Designing a minibinder against Nocardia DNA-directed RNA polymerase subunit beta

The target sequence, which may be a single domain of this protein: MDQLALAETPAARCAYYRHTCDLPAGFLPEIGRIIVRAGFVGAITMPAALGQQVHDDLIYHRNPLGPVISHVRSKRWTFLIRPDLPDDVRLFAELFRLNVSIVPVGGEIALPSPADSQAGYREWIVAPENGFRPSGAAIVDTVRSCRNMGPR

The starting binder: MKKSELIEEVKYNGKELALRKYDKSYKIWKFDDEGYSNMFALPSATLEEVKEIFKDAVELLKKGELEW

A model of the two together, with the target as the first chain:
């Protein structure tokens, strides 16, 4: 039984995220969103097409999968990570060219919410079932690998 | 009330790059003619470093090599 499916209200979903997934989520009823502030949780956001490639590469190489959110309207995927990436201008420049962004400390990470169903279009590509999150460095390495799979 | 200062902007082929200074950071914005925008928060960096990143981004935009 998928515990996420049992969390049908925003409050229950937040409790699931906090207690089972180690995601310090809060519900903002004024806008109907469940958010986590980046800090103990990191995030990398990228175009959905690149996200699919990264996801497939992780599977192909049998790497453990962390949570992945699809932002359907904007066609972007967010990978939840351990926040181990350096504050590095060169890394920023590399990722910026690929339309990939690291969520800054204090930045909002919107999580899928039962309150989203009528207007939101955030959904889990990989739903969290525990507190595991991959290294941000590992996700960046995978992004680099996917870029190098193109023309040489 | 988010106050920012426009440092530089470039429009090219229906795309716009803007470098803005915020109280504690610099950000680069990508805008398109379909109304979408993406914001990229720079790490701790000097104005000189961010201007160089922005200049390189403009060159890539004009070559059609900057992902959007």
């Amino acid at each position: 039984m998928d515990q996420l499916a049992l969390a049908e209200t925003p409050a229950a979903r937040c409790a699931y995220y906090r207690h089972t997934c180690d995601l310090p989520a809060g519900f903002l009823p004024e806008i109907g969103r469940i958010i986590v502030r980046a800090g103990f949780v990191g995030a990398i956001t990228m175009p959905a097409a690149l996200g699919q490639q990264v996801h497939d590469d992780l599977i192909y190489h049998r790497n453990p999968l962390g949570p992945v959110i699809s932002h359907v309207r904007s066609k972007r995927w967010t990978f939840l990570i351990r926040p181990d990436l350096p504050d590095d201008v060169r890394l920023f420049a590399e990722l910026f060219r690929l339309n990939v962004s690291i969520v800054p400390v204090g930045g909002e990470i919107a999580l899928p919410s039962p309150a989203d169903s009528q207007a939101g279009y955030r959904e889990w590509i990989v739903a969290p079932e525990n507190g595991f999150r991959p290294s941000g460095a590992a996700i960046v390495d995978t992004v680099r690998s996917c870029r190098n799979m193109g023309p040489r | 009330m988010k106050k920012s200062e426009l440092i530089e902007e470039v429009k090219y082929n229906g795309k716009e790059l803007a470098l803005r200074k915020y109280d504690k950071s610099y950000k680069i914005w990508k805008f398109d003619d379909e109304g979408y925008s993406n914001m990229f928060a720079l790490p701790s960096a000097t104005l000189e470093e961010v201007k160089e990143i922005f200049k390189d981004a403009v060159e890539l935009l004009k070559k059609g090599e900057l992902e959007w």

Every structure and outcome here was a computational prediction, and nothing was measured in an assay.

Step 1. When we changed the binder's phenylalanine 40 to methionine and glutamate 67 to leucine, predicted binding declined. Phe40 had rested against the target's Phe92, Phe96, Asn99 and Ser101, and Glu67 against its Leu98. The variant could not be placed reliably, so we could not tell which replacement mattered.

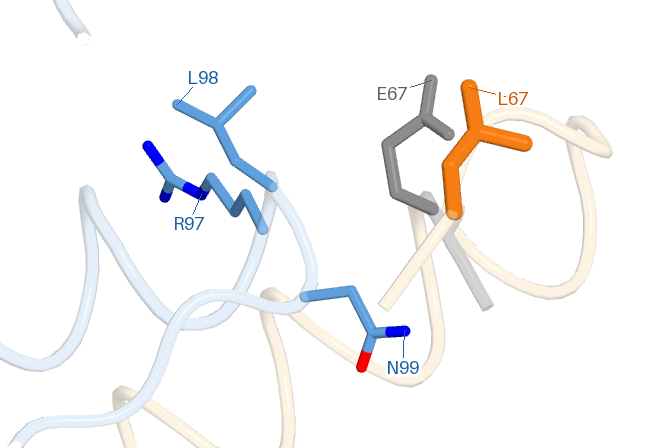
Glutamate 67 to leucine, laid onto the earlier pose near target Arg97, Leu98 and Asn99, with the old side chain gray, the new one orange and target residues blue. Each close-up shows one of several predicted models, with close polar atoms joined by dashes; the text goes by what most predictions agree on, which may be fewer bonds.

Step 2. With phenylalanine 40 to threonine, isoleucine 53 to leucine and glutamate 67 to aspartate in place, the binder was predicted to underperform the starting design. Its position on the target was uncertain. Ile53, in the binder's helix, had touched the target's Phe92 and Ala93. Threonine may have been too short to cover Phe40's patch, though it was not tested alone.

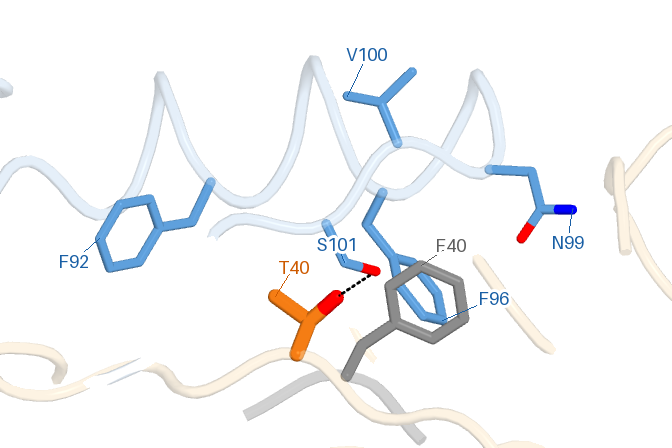
Phenylalanine 40 to threonine, with target Phe92, Phe96, Asn99 and Ser101.

Step 3. The binder bearing lysine 30 to methionine was predicted to engage the target far less tightly than the starting design. Lys30, on the third strand, had lain against the target's Phe96 and hydrogen-bonded to its Asn99. Methionine has similar reach but no amino group, so losing that bond may explain why no dependable pose emerged in this setting.

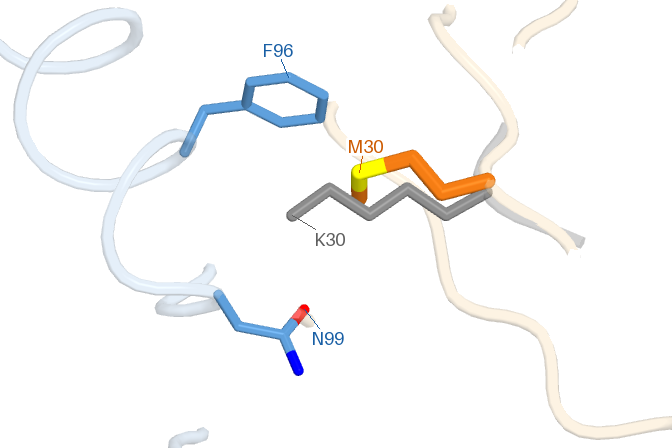
Lysine 30 to methionine, laid onto the earlier pose beside target Phe96 and Asn99.

Step 4. Predicted binding strength for the glutamate 67 to lysine variant was far higher than for the starting design, and we carried it forward. Lys67, in the binder's tail, kept the contact with the target's Leu98 and added Arg97. It also sat near the target's positive Arg147, so simple charge attraction was an unlikely explanation.

The whole binder shifted. Its Ser37 backbone gained a hydrogen bond to target Arg76, and its Asn38 packed against and bonded to target Asn99. Meanwhile, binder Phe40 left target Ser101, and binder Pro43 left target Asp87 and Phe92. The benefit may have come from this reseating as much as from the lysine's own contacts.

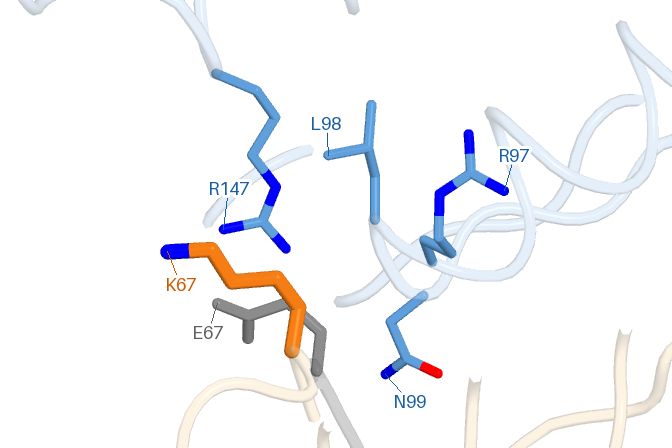
Glutamate 67 to lysine, with target Arg97, Leu98, Asn99 and Arg147.

Step 5. When we introduced proline 43 to methionine, glutamate 49 to valine and tryptophan 68 to serine, predicted binding fell sharply. Pro43 had met the target's Pro104, Glu49 had met its Val89, and Trp68 had only grazed its Pro47 and Asn99. Removing proline may have loosened the loop, but there was no trustworthy pose to confirm that.

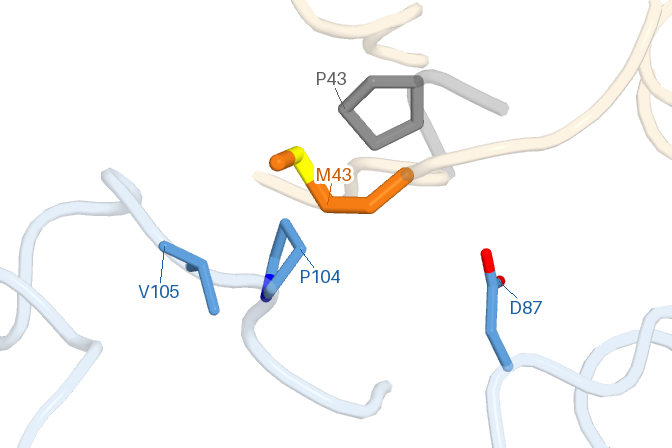
Proline 43 to methionine, with target Asp87, Pro104 and Val105.

Step 6. With tyrosine 36 to phenylalanine and methionine 39 to isoleucine, the binder was predicted to fall well short of the best design so far. Tyr36 had merely brushed the target's Ser74, and Met39 had bonded to its Ser101 through the backbone, which isoleucine could also do. These contacts did not explain why the variant failed to settle into a clear pose.

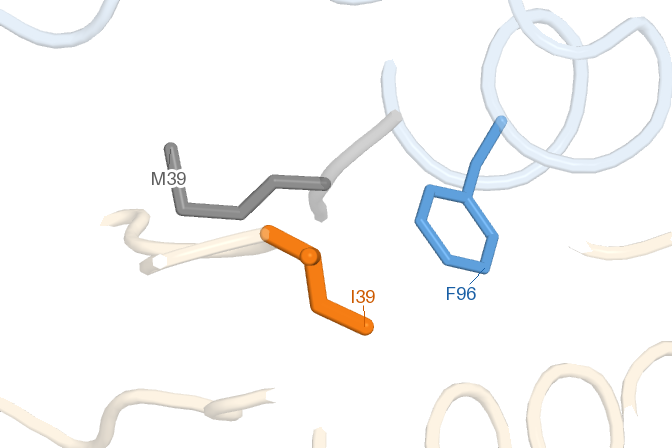
Methionine 39 to isoleucine, with target Phe96.

Step 7. The binder bearing glutamate 34 to tyrosine and isoleucine 53 to leucine was modelled as binding much less tightly than the best design so far, and its placement was unreliable. Glu34 had made no lasting contact, while Ile53 had sat against the target's Ala93. Leucine's different branching may have fitted poorly there, but it had never been tried alone.

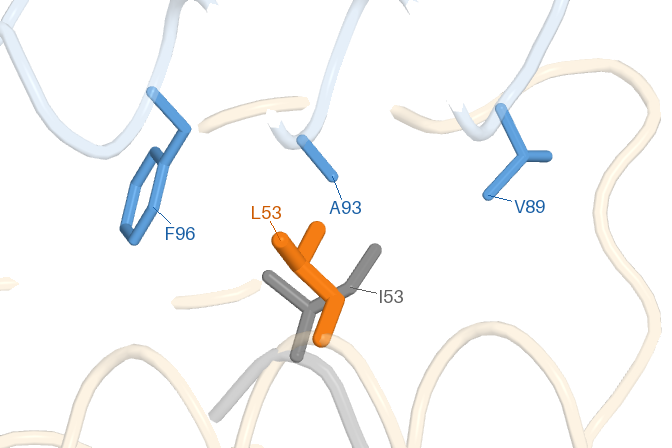
Isoleucine 53 to leucine, with target Val89, Ala93 and Phe96.

Step 8. Computed binding strength for the variant with serine 44 to alanine, glutamate 49 to arginine and lysine 67 to arginine was far below the best design so far. Alanine removed the hydroxyl that had bonded to the target's Asp87. The arginines changed the side chains facing its Val89 and its Arg97 and Leu98. With no convincing pose, each remained a possible cause.

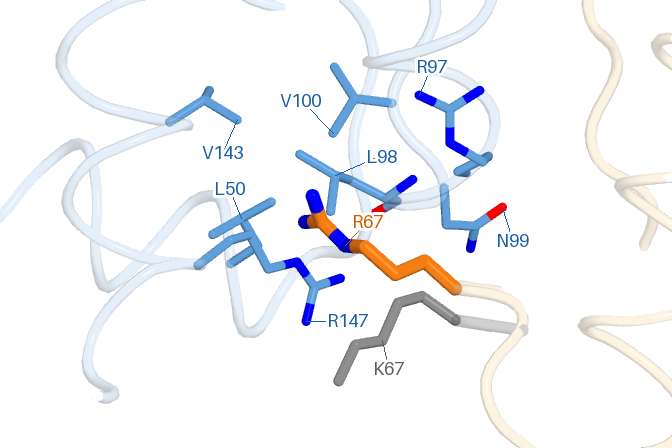
Lysine 67 to arginine, laid onto the earlier pose near target Arg97, Leu98 and Arg147.

Step 9. When we introduced isoleucine 53 to valine and aspartate 56 to glutamate, predicted binding improved, and both were kept. The smaller Val53 still touched the target's Ala93. Asp56 had lacked a steady partner, whereas Glu56, one carbon longer, lay against the target's Arg97 and formed a salt bridge with it. That extra reach was a plausible source of the gain, although valine could have contributed.

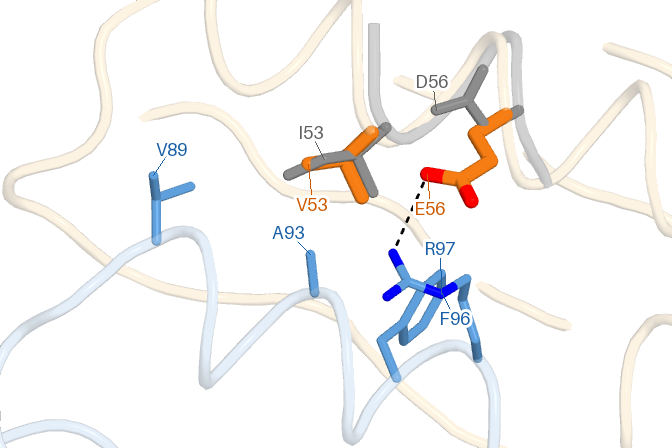
Isoleucine 53 to valine and aspartate 56 to glutamate, with target Ala93, Phe96 and Arg97.

Step 10. With isoleucine 28 to tryptophan, glutamate 34 to threonine and lysine 67 to tyrosine, the binder was predicted to lag far behind the best design so far. Trp28 kept the target's Phe96 and added Ala93. Tyr67 kept its backbone bond to target Arg97, reached Arg147 and bonded to the Gly150 backbone. Thr34, however, lost a salt bridge that Glu34 had by then formed with target Lys75.

The binder also moved. Its Phe40 and Ala45 gained packing, but its Ser37 and Asn38 lost hydrogen bonds to target Arg76 and Ser101, respectively. The new contacts may have been a poor trade for those bonds.

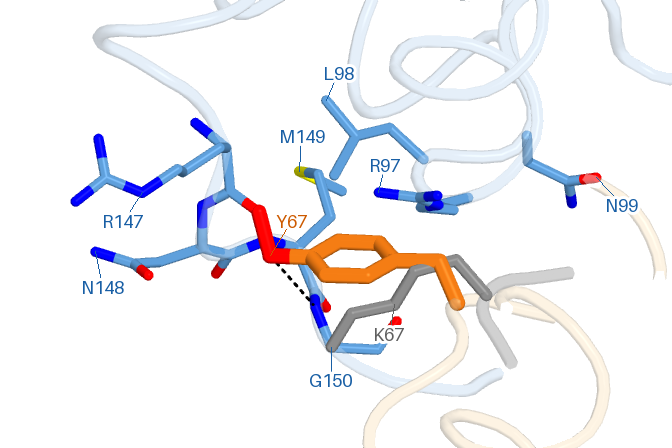
Lysine 67 to tyrosine, with target Arg97, Leu98, Arg147 and Gly150.

Step 11. The binder bearing asparagine 38 to arginine and serine 44 to glycine was expected to hold the target far less tightly than the best design so far. No clear pose was found. Asn38, on the fourth strand, had hydrogen-bonded to the target's Arg76, Asn99 and Ser101. A long, positive side chain probably suited that spot poorly, and glycine also gave up the hydroxyl that bonded to target Asp87.

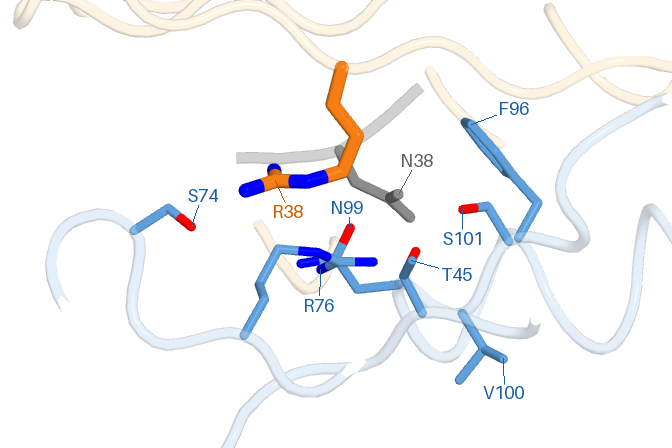
Asparagine 38 to arginine, with target Arg76, Asn99 and Ser101.

Step 12. Predicted binding strength for the variant with leucine 60 to phenylalanine and tryptophan 68 to phenylalanine exceeded the best design so far, so we kept both. Phe60 stayed against the target's Arg97, where an aromatic face can suit a positive side chain. Phe68 made a backbone hydrogen bond to target Asn99, which tryptophan had hardly touched.

Elsewhere, binder Leu17 reached target Phe96, and binder Glu56 paired with target Arg90. Binder Lys30 lost its bond to target Asn99, and binder Asn38 let go of target Arg76. We could not divide the credit between the replacements.

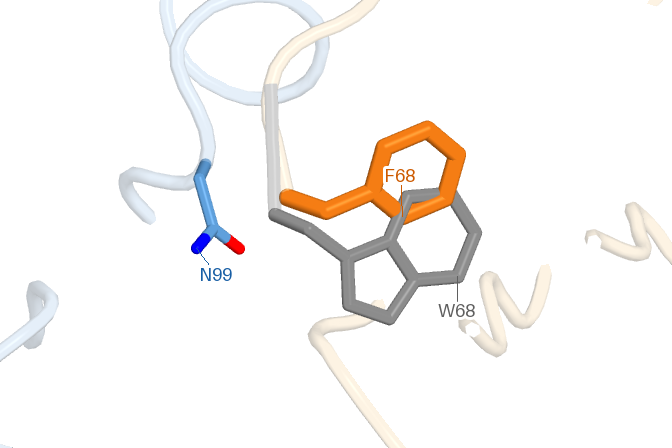
Tryptophan 68 to phenylalanine, with target Asn99.

Step 13. When we introduced asparagine 13 to glutamate and lysine 30 to methionine, predicted binding dropped steeply, leaving no reliable pose. Asn13 had no regular target partner. Lys30 had both packed against the target's Phe96 and bonded to its backbone, so the missing amino group was again a reasonable suspect.

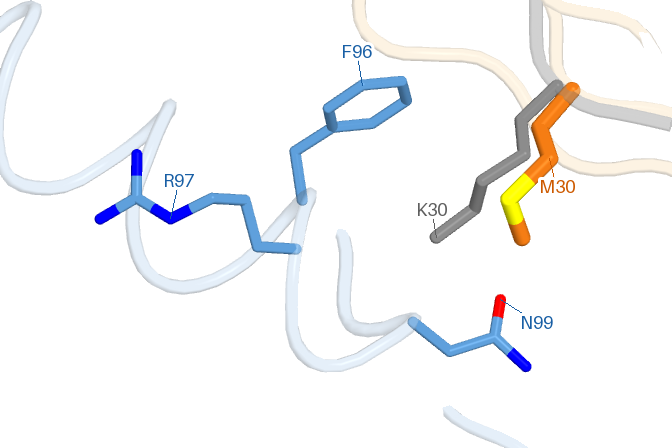
Lysine 30 to methionine, laid onto the earlier pose near target Phe96, Arg97 and Asn99.

Step 14. With lysine 30 to glutamate and lysine 67 to arginine, the binder was predicted to do much worse than the best design so far, and could not be positioned with confidence. Glutamate could not donate Lys30's hydrogen bond to the target's Phe96 backbone. Arginine kept the charge at 67 but meant a bulkier tip near target Arg97 and Leu98. Either might have hurt.

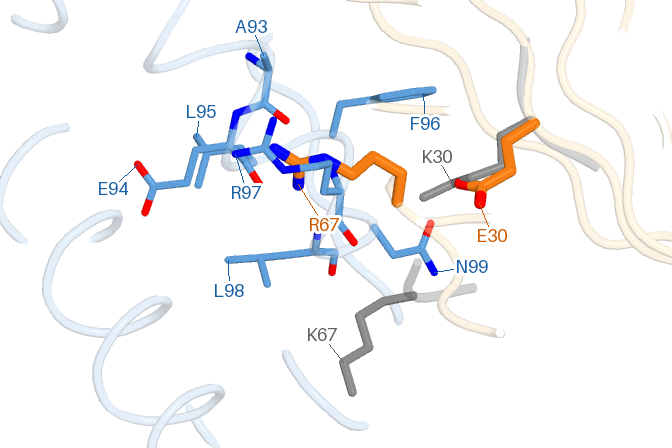
Lysine 30 to glutamate and lysine 67 to arginine, laid onto the earlier pose near target Phe96, Arg97 and Leu98.

Step 15. The binder bearing leucine 42 to tyrosine was predicted to engage the target less tightly than the best design so far. Tyr42 kept leucine's contacts with the target's Asp87, Val89 and Phe92, and added hydrogen bonds to Asp87 and the Asp88 backbone. Along the same binder strand, though, Ser37 lost its bonds to target Arg76 and Asn99, and Met39 lost its bond to target Ser101. The larger ring seemed to gain locally at the expense of the strand's fit.

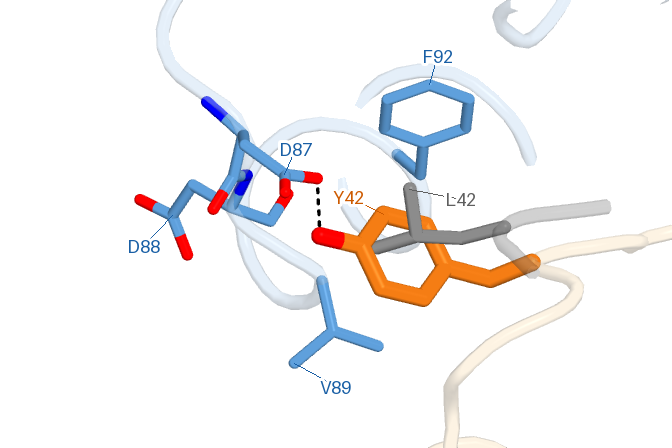
Leucine 42 to tyrosine, with target Asp87, Asp88, Val89 and Phe92.

Step 16. Computed binding strength for the variant with isoleucine 28 to lysine and serine 44 to leucine was much lower than for the best design so far. A charge replaced a hydrophobic contact with the target's Phe96, and a greasy side chain replaced the hydroxyl facing its Asp87. Both looked chemically mismatched, though the pose was too uncertain to check.

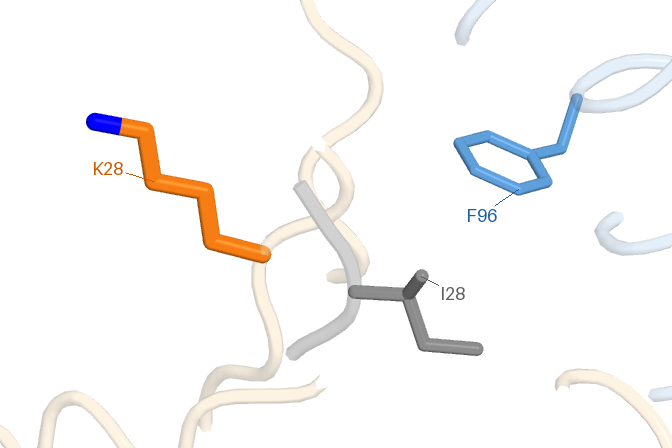
Isoleucine 28 to lysine, laid onto the earlier pose beside target Phe96.

Step 17. When we introduced lysine 30 to methionine, phenylalanine 40 to glutamine and phenylalanine 60 to tryptophan, predicted binding improved, and all were carried forward. Met30 stayed against the target's Phe96 without lysine's backbone bond. Gln40 left target Ala93 but kept Phe92 and Phe96, touched Ser101 and hydrogen-bonded to the Ile102 backbone. The broader Trp60 spanned target Ala93 and Arg97.

Binder Asn38 traded target Phe96 for Arg76, binder Ala57 met target Phe96, and binder Leu42 left target Asp87 and Val89. Methionine 30 had fared badly before, so its effect apparently depended on its surroundings. Perhaps the new bond from Gln40 made up for the lost one.

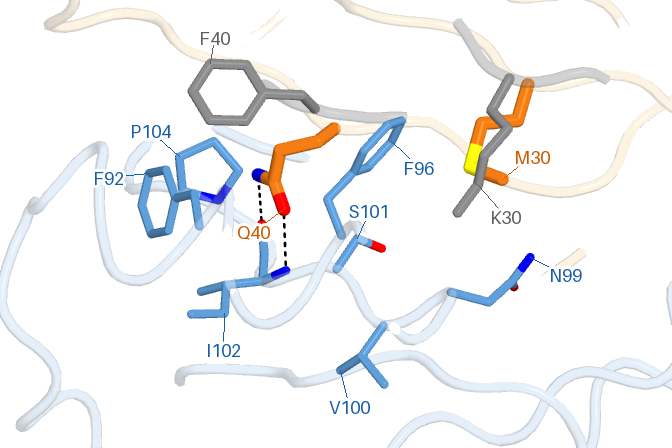
Phenylalanine 40 to glutamine and lysine 30 to methionine, with target Phe92, Phe96, Ser101 and Ile102.

Step 18. With asparagine 38 to alanine, the binder was predicted to fall far short of the best design so far. Asn38 had bonded to the target's Arg76 and Ser101 and nestled against its Asn99. Removing this amide alone was enough to lose a dependable pose, suggesting that it anchored the strand.

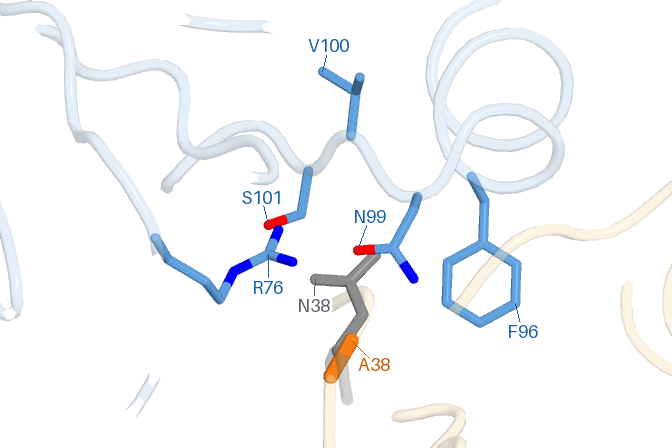
Asparagine 38 to alanine, laid onto the earlier pose near target Arg76, Asn99 and Ser101.

Step 19. The binder bearing methionine 39 to isoleucine, glutamine 40 to asparagine and alanine 41 to valine was modelled as binding far less tightly than the best design so far. Asparagine may have been too short to reach the target's Ile102 backbone. The branched residues may have crowded the strand, where Met39 had bonded to target Ser101 and Ala41 had met target Pro104. No reliable pose was available to distinguish these possibilities.

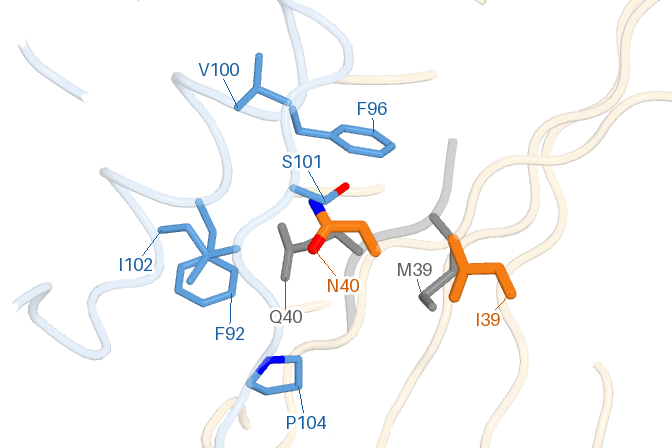
Glutamine 40 to asparagine and methionine 39 to isoleucine, with target Phe92, Phe96, Ser101 and Ile102.

The best design overall came from step 17. It had a confidently modelled interface and far better predicted binding than the start, and it carried Met30, Gln40, Val53, Glu56, Trp60, Lys67 and Phe68.

Its sequence was: MKKSELIEEVKYNGKELALRKYDKSYKIWMFDDEGYSNMQALPSATLEEVKEVFKEAVEWLKKGELKF

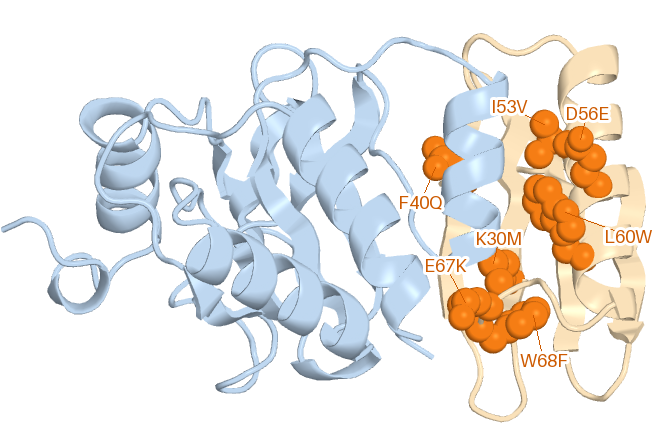
The final complex, with the target pale blue, the binder pale orange and the side chains that differ from the start as orange spheres.

So what did this target want? The predictions favored hydrophobic cover for its helix. Binder Leu17, Ile28, Met30, Ala57 and Leu66 gathered around target Phe96, Leu42 met target Phe92, and Val53 met target Ala93.

Beside that patch, they favored a hydrogen-bonding strand. Binder Ser37, Asn38 and the Met39 backbone engaged target Arg76, Asn99 and Ser101, with the clearest evidence for asparagine at 38. Gln40 combined packing with a bond to the target's Ile102 backbone, Ala41 and Pro43 met its Pro104, and Ser44 offered a hydroxyl to its Asp87.

Around the target's arginines, the favored design set Glu56 against Arg90, and Glu65 and the aromatic Trp60 against Arg97. Lysine at binder position 67, resting on target Leu98, was the only lone replacement that improved predicted binding.

The predictions argued against removing the amide at 38, putting tyrosine at 42, or exchanging lysine 30 for methionine without other changes. Losing Ser44, or placing isoleucine at 39, leucine at 53 or arginine at 67, also accompanied poorer predictions, though only in combinations. Above all, they did not favor new contacts that came at the cost of the strand's hydrogen bonds to the target.